# Nanobody Substitutions Against a Mycobacterial Band 7 Protein

The target is an SPFH domain / Band 7 family protein from Mycobacteriaceae.

Target sequence: MGIFTFNRITVSAGQCALEYRDGTLHRVLPPGRHRIDVAASVVRVEMREQVLTLAPQEVLTSDAVTLRITVALQFKVDDAVAYVEAAADPMAAVYLAAQIALRDLVAAVTADEVMQRAIALMPTRSPRRRGQPAPAPASR

Starting nanobody, numbered sequentially rather than by an antibody scheme: QVQLQESGGGLVQPGGSLRLSCAASGSISSIYLMGWYRQPPGKQREWVATIFSGGSTIYADSVKGRFAISRDNAKNTVYLQMNDLKPEDTAVYYCNALSRSGSSWGQGTQVTVSS

In silico complex, binder last:
């Protein structure tokens, strides 16, 4: 580059920033103001505890009942470099993993098992079948 | 708040070794990462190494294979073992901690490598 230029960035409290040049990590930036080369790319990483709420998910139980479930995931980033380098969009990757895990857990249980435990997803279930009338009215 | 105290700097010949220490006190349970930075004479402060709360470590290219960052949780102390020191390693070395309340810096310790 024939002209020397800079950008200024501010890293917020509770975050660090990873500065990459030519695809290689060049430095870790703490909170504060920094001058960075125009050619560098910077990724900010929130290090504090975060909550990710999934949009309501429609999932099938093992007995083919569709349930509508809302889930909140609480997490924090432990290794900022590993987090950033694992995926092109790390938060989208966390969201997708949570969706898949929820679908797999619900698919392994019946609707009755879910309702009895509020969120109790069991890997083991007992097949049940009933051809019997209820002994009492279901008014209660 | 986190307070940091560096120690272990000094004068050493090229090829020598030093171990820097950074003792943390205060709200240390909220520390997400700690690291070392250095400011060579007449130059801007540059990153050296980082240790994350989970124990993973990363290094600047200029020190890989020569420096090692480590942590002793019982003493709330982070170390920088510096081996095979070169004149270009001469700088004031600063410890940094990132916590929930923000970033804390030590006052620095001088390392001089003279040929």
């Amino acid at each position: 580059m024939g002209i020397f230029t800079f950008n200024r960035i501010t890293v917020s409290a509770g975050q660090c920033a990873l500065e990459y040049r030519d695809g290689t990590l060049h430095r870790v930036l703490p909170p504060g103001r920094h001058r960075i080369d125009v050619a560098a790319s910077v990724v900010r990483v929130e290090m504090r505890e975060q909550v990710l709420t999934l949009a309501p998910q429609e999932v099938l139980t093992s007995d083919a009942v569709t349930l509508r479930i809302t889930v909140a995931l609480q997490f924090k980033v432990d290794d900022a470099v590993a987090y950033v380098e694992a995926a092109a969009d790390p938060m989208a990757a966390v969201y997708l993993a949570a969706q898949i895990a929820l679908r797999d857990l619900v698919a392994a249980v019946t609707a009755d098992e879910v309702m009895q435990r509020a969120i109790a997803l069991m890997p083991t279930r007992s097949p049940r079948r009933r051809g019997q009338p209820a002994p009492a009215p279901a008014s209660r | 708040q986190v307070q940091l105290q560096e120690s272990g700097g000094g004068l050493v010949q090229p090829g020598g070794s030093l171990r820097l220490s950074c003792a943390a006190s205060g709200s240390i349970s909220s520390i997400y990462l700690m690291g070392w930075y250095r400011q060579p004479p007449g130059k801007q402060r540059e990153w050296v190494a980082t240790i994350f709360s989970g124990g993973s470590t990363i290094y600047a290219d200029s020190v890989k294979g020569r420096f090692a960052i480590s942590r002793d949780n019982a003493k709330n102390t982070v170390y920088l073992q510096m081996n095979d020191l070169k004149p270009e390693d001469t700088a004031v070395y600063y410890c940094n901690a990132l916590s929930r309340s923000g970033s804390s810096w030590g006052q620095g310790t001088q390392v001089t490598v003279s040929s």

All structures and outcomes here are computed predictions, with no experiment to confirm them.

## Round 1: L98M

The first substitution was L98M, in the nanobody's CDR3, where leucine had rested against the target's G14, C16, P31 and M47. The variant ranked higher than the starting design and became the baseline.

The methionine kept the target's C16 and P31, added P30, and left G14 and M47. The binder's Y32 gained hydrogen bonds to the target backbone at G14 and Q15, although it lost target R48 and the binder's F52 lost target V81. A flexible, unbranched side chain may have fitted the prolines better while giving Y32 room to settle.

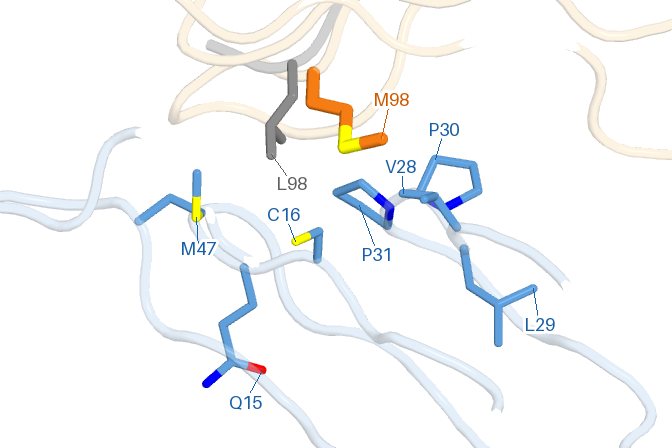
L98M beside target C16, P30, P31 and M47, with the old side chain gray, the new one orange and target residues blue. Throughout, dashed lines are the polar contacts of just the one model drawn; the text follows the consensus of the predictions, so the two can differ.

## Round 2: F52L and S53N

F52L and S53N changed neighbors in CDR2. The phenylalanine had lain against the target's D78, D79 and A80, and the serine had hydrogen-bonded to D78 through both backbone and side chain. Predicted binding was greatly reduced, so the baseline stood.

No reliable complex emerged. Losing a broad ring and a small hydrogen-bond donor could have loosened the hold on this acidic loop, but the two effects could not be separated.

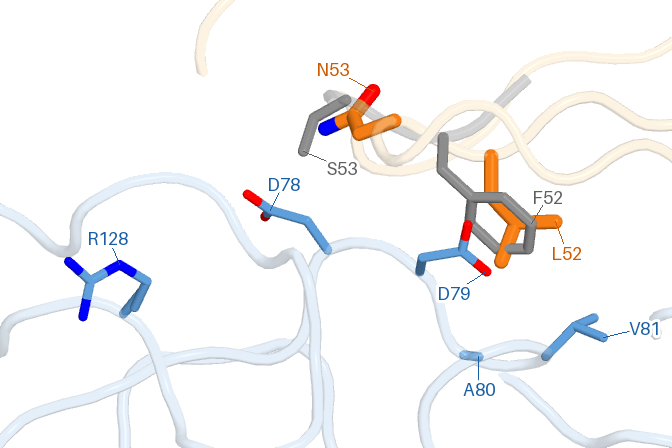
F52L and S53N near target D78, D79, A80 and V81.

## Round 3: Y32V and M98L

This round paired Y32V in CDR1 with M98L, a return to leucine. The tyrosine had bonded to the target backbone at G14 and Q15 and touched M47, while the methionine had covered target C16, P30 and P31. The pair ranked far lower and was dropped.

The binding mode was too uncertain to read. Valine lacks tyrosine's reach and hydroxyl, and the reversion undid the gain of round 1, so both plausibly contributed.

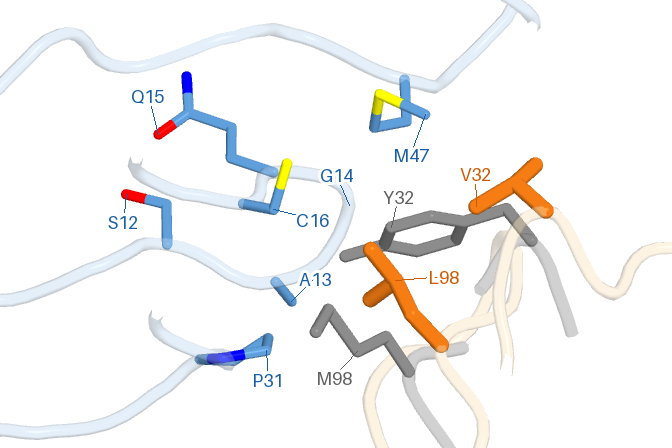
Y32V and M98L with target G14, Q15, C16, P31 and M47.

## Round 4: Y32Q

Y32Q alone put a flexible amide in place of the CDR1 ring that had contacted target G14, Q15 and M47. It was computed to be unfavorable, and tyrosine stayed.

Glutamine touched only the target's M47, bonding to its backbone. The binder's M98 shifted toward target G14 and Q15 and away from P30. One new hydrogen bond apparently could not replace the tyrosine's two bonds and flat packing surface.

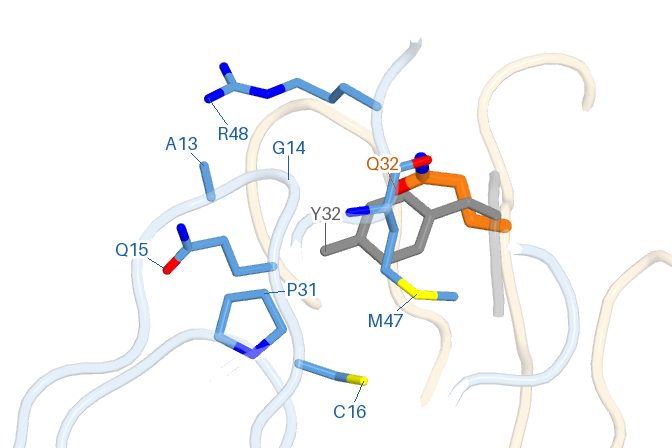
Y32Q near target G14, Q15 and M47.

## Round 5: L33I and R100Y

L33I altered a CDR1 leucine that had touched target C16, and R100Y replaced a CDR3 arginine that had only grazed target A13 and G14. Predicted binding improved, and both substitutions entered the baseline.

Isoleucine retained the target's C16 and also reached M47, a nonpolar partner suited to it. Y100 lay against the target's R48 and hydrogen-bonded to it through the binder's backbone. Aromatic rings pair well with arginine, and removing a positive charge near R48 may also have helped. With both substitutions adding contacts, neither could take sole credit.

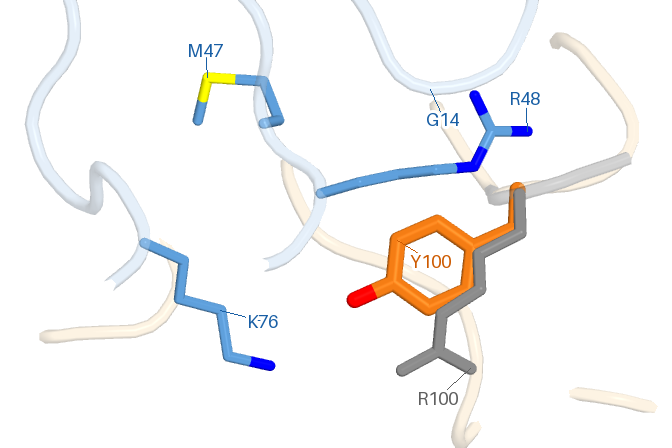
R100Y alongside target G14, M47 and R48.

## Round 6: S103M

S103M lengthened a CDR3 serine that had touched the target's P31 and hydrogen-bonded to its backbone. The design ranked much lower, leaving the baseline in place.

Methionine contacted target P30 and P31 but made no hydrogen bond. The binder's framework residue Y37 lost both its bond to the target's V28 backbone and its contact with P30, and I33 lost target M47. New contacts from the binder's T50 and F52 did not compensate. The extra bulk probably nudged the nanobody out of its seat.

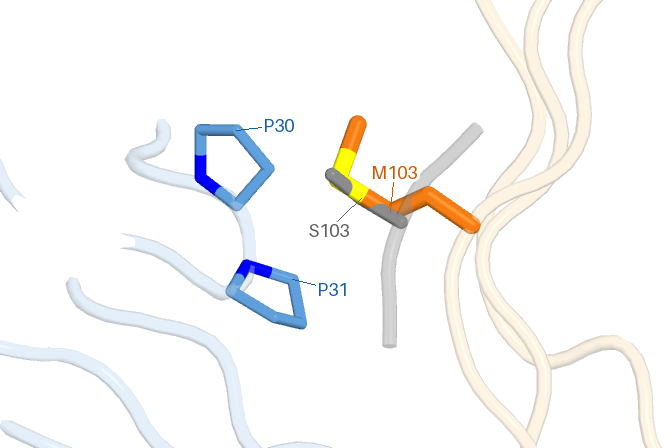
S103M next to target P30 and P31.

## Round 7: S56I and Y100M

S56I removed a CDR2 hydroxyl that had bonded to target D79, while Y100M replaced the CDR3 ring beside target R48. Together they were computed to be strongly unfavorable, and neither was kept.

The prediction gave no trustworthy arrangement. Isoleucine's side chain cannot hydrogen-bond to an aspartate, and methionine offers arginine no aromatic face; either loss might have mattered.

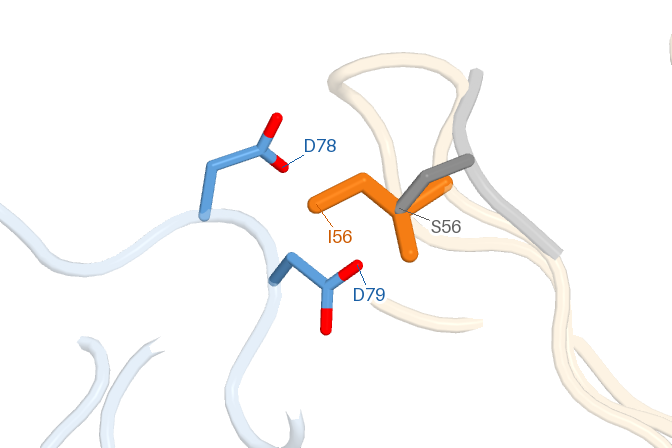
S56I, overlaid on the baseline's pose, near target D78 and D79.

## Round 8: Y32F and I33L

Two conservative CDR1 substitutions followed, Y32F and I33L. The tyrosine had bonded to the target backbone at G14 and Q15, and the isoleucine had touched target C16 and M47. Predicted binding fell sharply, and the baseline was retained.

Phenylalanine still met the target's G14 and M47, but both hydrogen bonds were gone. Leucine reached only target C16, which the binder's M98 no longer touched. Since earlier baselines had tolerated leucine at 33, the missing hydroxyl was the likelier cause, though it was not tested alone.

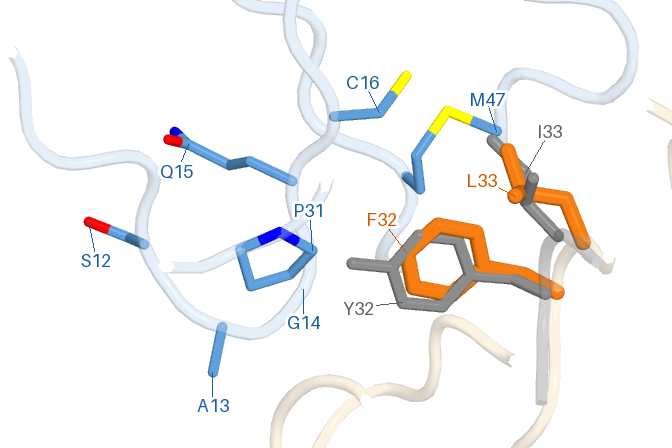
Y32F and I33L with target G14, Q15, C16 and M47.

## Round 9: N96L

N96L exchanged an asparagine at the base of CDR3, in contact with target P30, for a nonpolar residue of similar size. Predicted binding was essentially unchanged, so asparagine remained.

Leucine also touched the target's P30, but the binder's M98, S103 and W105 lost packing against target C16, P31 and P30, respectively. Any benefit from a greasier partner for proline may have been offset by these losses.

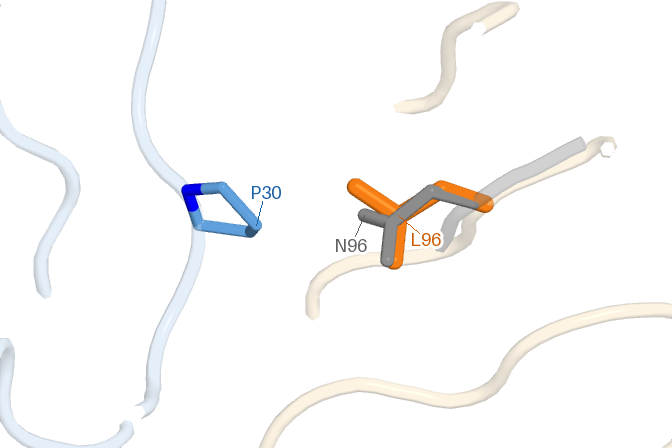
N96L beside target P30.

## Round 10: Y32E and S99R

Y32E and S99R introduced opposite charges. The CDR1 tyrosine had engaged target G14, Q15 and M47, whereas the CDR3 serine had merely brushed target A13 and G14. This variant ranked far below the baseline and was discarded.

Its placement on the target was unresolved. A charged glutamate cannot donate hydrogen bonds as tyrosine does, and the bulky arginine may have added a penalty of its own.

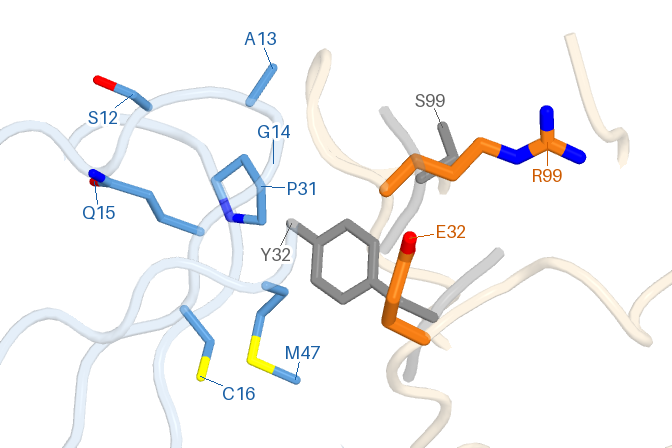
Y32E and S99R, drawn on the baseline's pose, near target A13, G14, Q15 and M47.

## Round 11: F52R and M98V

F52R replaced the CDR2 ring lying on target D78, D79 and A80, and M98V shortened the CDR3 side chain spanning target C16, P30 and P31. The combination was computed to be highly unfavorable and was set aside.

No dependable complex was obtained. Arginine might seem a natural partner for two aspartates, but any attraction evidently failed to make up for changing two packing residues at once.

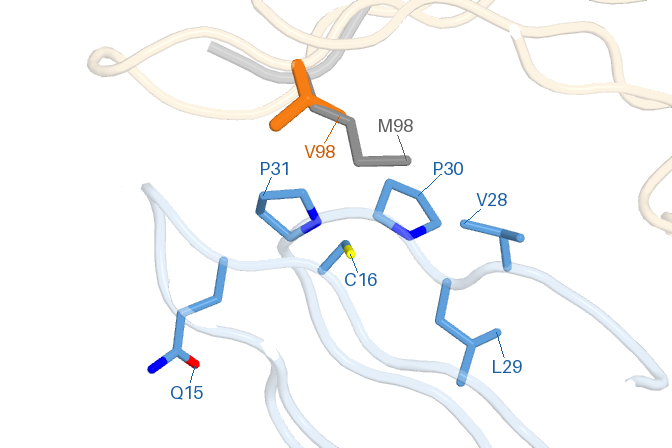
M98V, superimposed on the baseline's pose, with target C16, P30 and P31.

## Round 12: F52N and S99R

F52N was combined with S99R. The phenylalanine had covered target D78 through A80, and the serine had sat at the fringe of target A13 and G14. Predicted binding was much reduced, and the baseline held.

Asparagine touched the target's D78 and bonded to its backbone, but reached neither D79 nor A80. Arginine only skimmed target G14. The pair seemed to give up packing area for little in return.

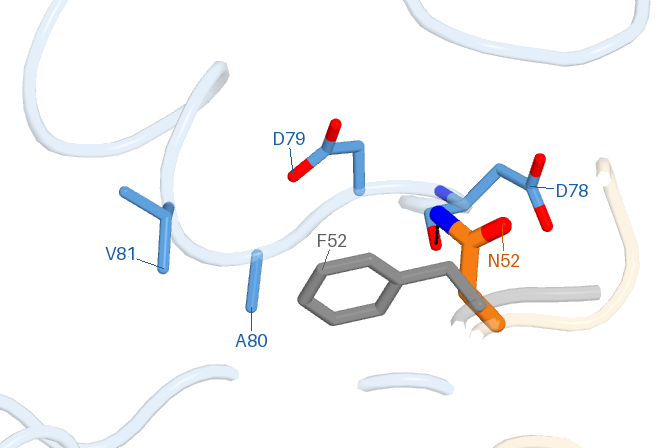
F52N near target D78, D79, A80 and V81.

## Round 13: Y32F and M98Y

Y32F removed the hydroxyl from the tyrosine bonded to target G14 and Q15, while M98Y put a ring where methionine had met target C16, P30 and P31. The result ranked far lower and was not carried forward.

New contacts could not be assigned with confidence. The drop echoed round 8, which shared Y32F, although a rigid tyrosine at 98 may also have crowded the target's prolines.

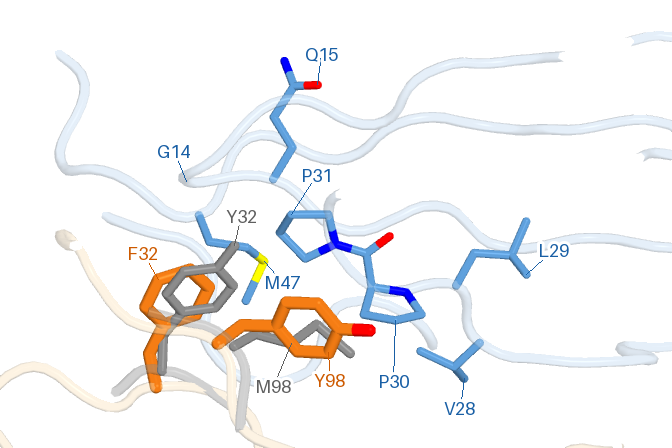
Y32F and M98Y, placed on the baseline's pose, with target G14, Q15, P30 and P31.

## Round 14: F52N

Here F52N was made alone, replacing the CDR2 ring that had contacted target D78, D79 and A80. It ranked lower, so phenylalanine was kept.

Asparagine again engaged only the target's D78, and the binder's T50 picked up target V28. The ring's broad coverage therefore appeared to be worth more than an added hydrogen bond. The loss was milder than in round 12, suggesting that S99R had carried its own cost there, which its sparse contacts did not explain.

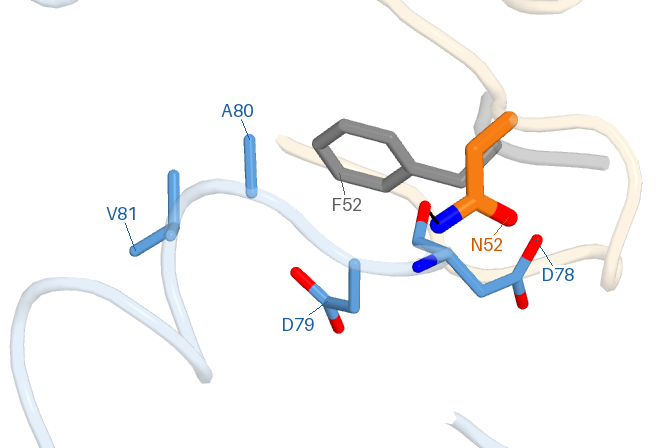
F52N with target D78, D79, A80 and V81.

## Round 15: I58V and S103R

I58V trimmed a CDR2 isoleucine that had rested on target L25 and V81, and S103R replaced the CDR3 serine bonded to the target's P31 backbone. Predicted binding dropped steeply, and the baseline was unchanged.

No credible binding mode was found. A long residue at 103 had already fared poorly in round 6, making arginine a suspect, but valine may also have left a hydrophobic gap.

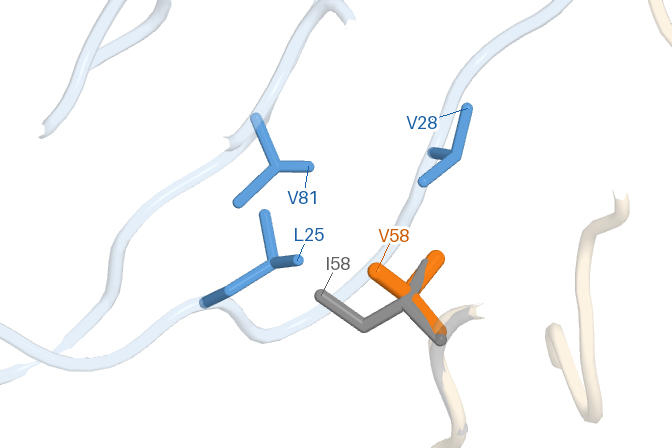
I58V, laid onto the baseline's pose, near target L25, V28 and V81.

## The final design

The best design was the baseline from round 5, carrying L33I, L98M and R100Y. It ranked far higher than the starting nanobody, and its interface was predicted with confidence.

Final sequence: QVQLQESGGGLVQPGGSLRLSCAASGSISSIYIMGWYRQPPGKQREWVATIFSGGSTIYADSVKGRFAISRDNAKNTVYLQMNDLKPEDTAVYYCNAMSYSGSSWGQGTQVTVSS

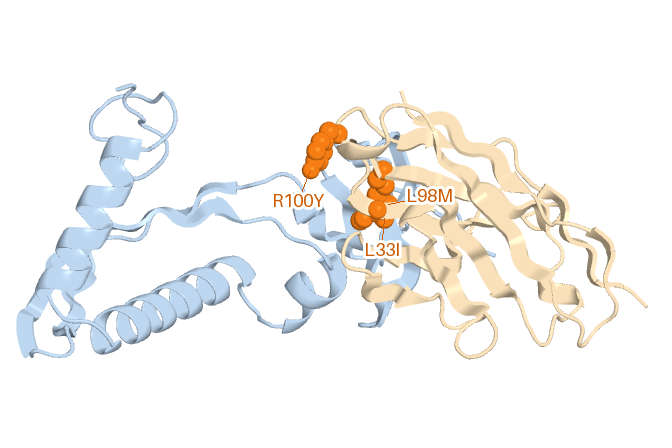
The final complex, with the target pale blue, the nanobody pale orange and the side chains that differ from the start as orange spheres.

## What the predictions favor

In CDR1, the predictions favor tyrosine at 32, offering both a ring and a hydroxyl to the target's G14 and Q15; every design that replaced it ranked lower. They also favor flexible methionine at 98 against target C16, P30 and P31. Isoleucine at 33, by target C16 and M47, and tyrosine at 100, by target R48, are supported as a pair.

At the target's D78 to A80 stretch, the preferred arrangement is phenylalanine at binder position 52, with small hydrogen-bonding neighbors S53, G54 and S56. The binder's I58 covers target L25 and V81. Framework residues Y37, W47 and W105, never varied, line the target's L25 to V28 strand and P30. Position 103 appears to need a small polar side chain, while 96 accepts asparagine or leucine.

The predictions argue against removing the hydroxyl at 32, shrinking the ring at 52, adding bulk at 103 or placing arginine at 99, though much of that evidence comes from paired substitutions.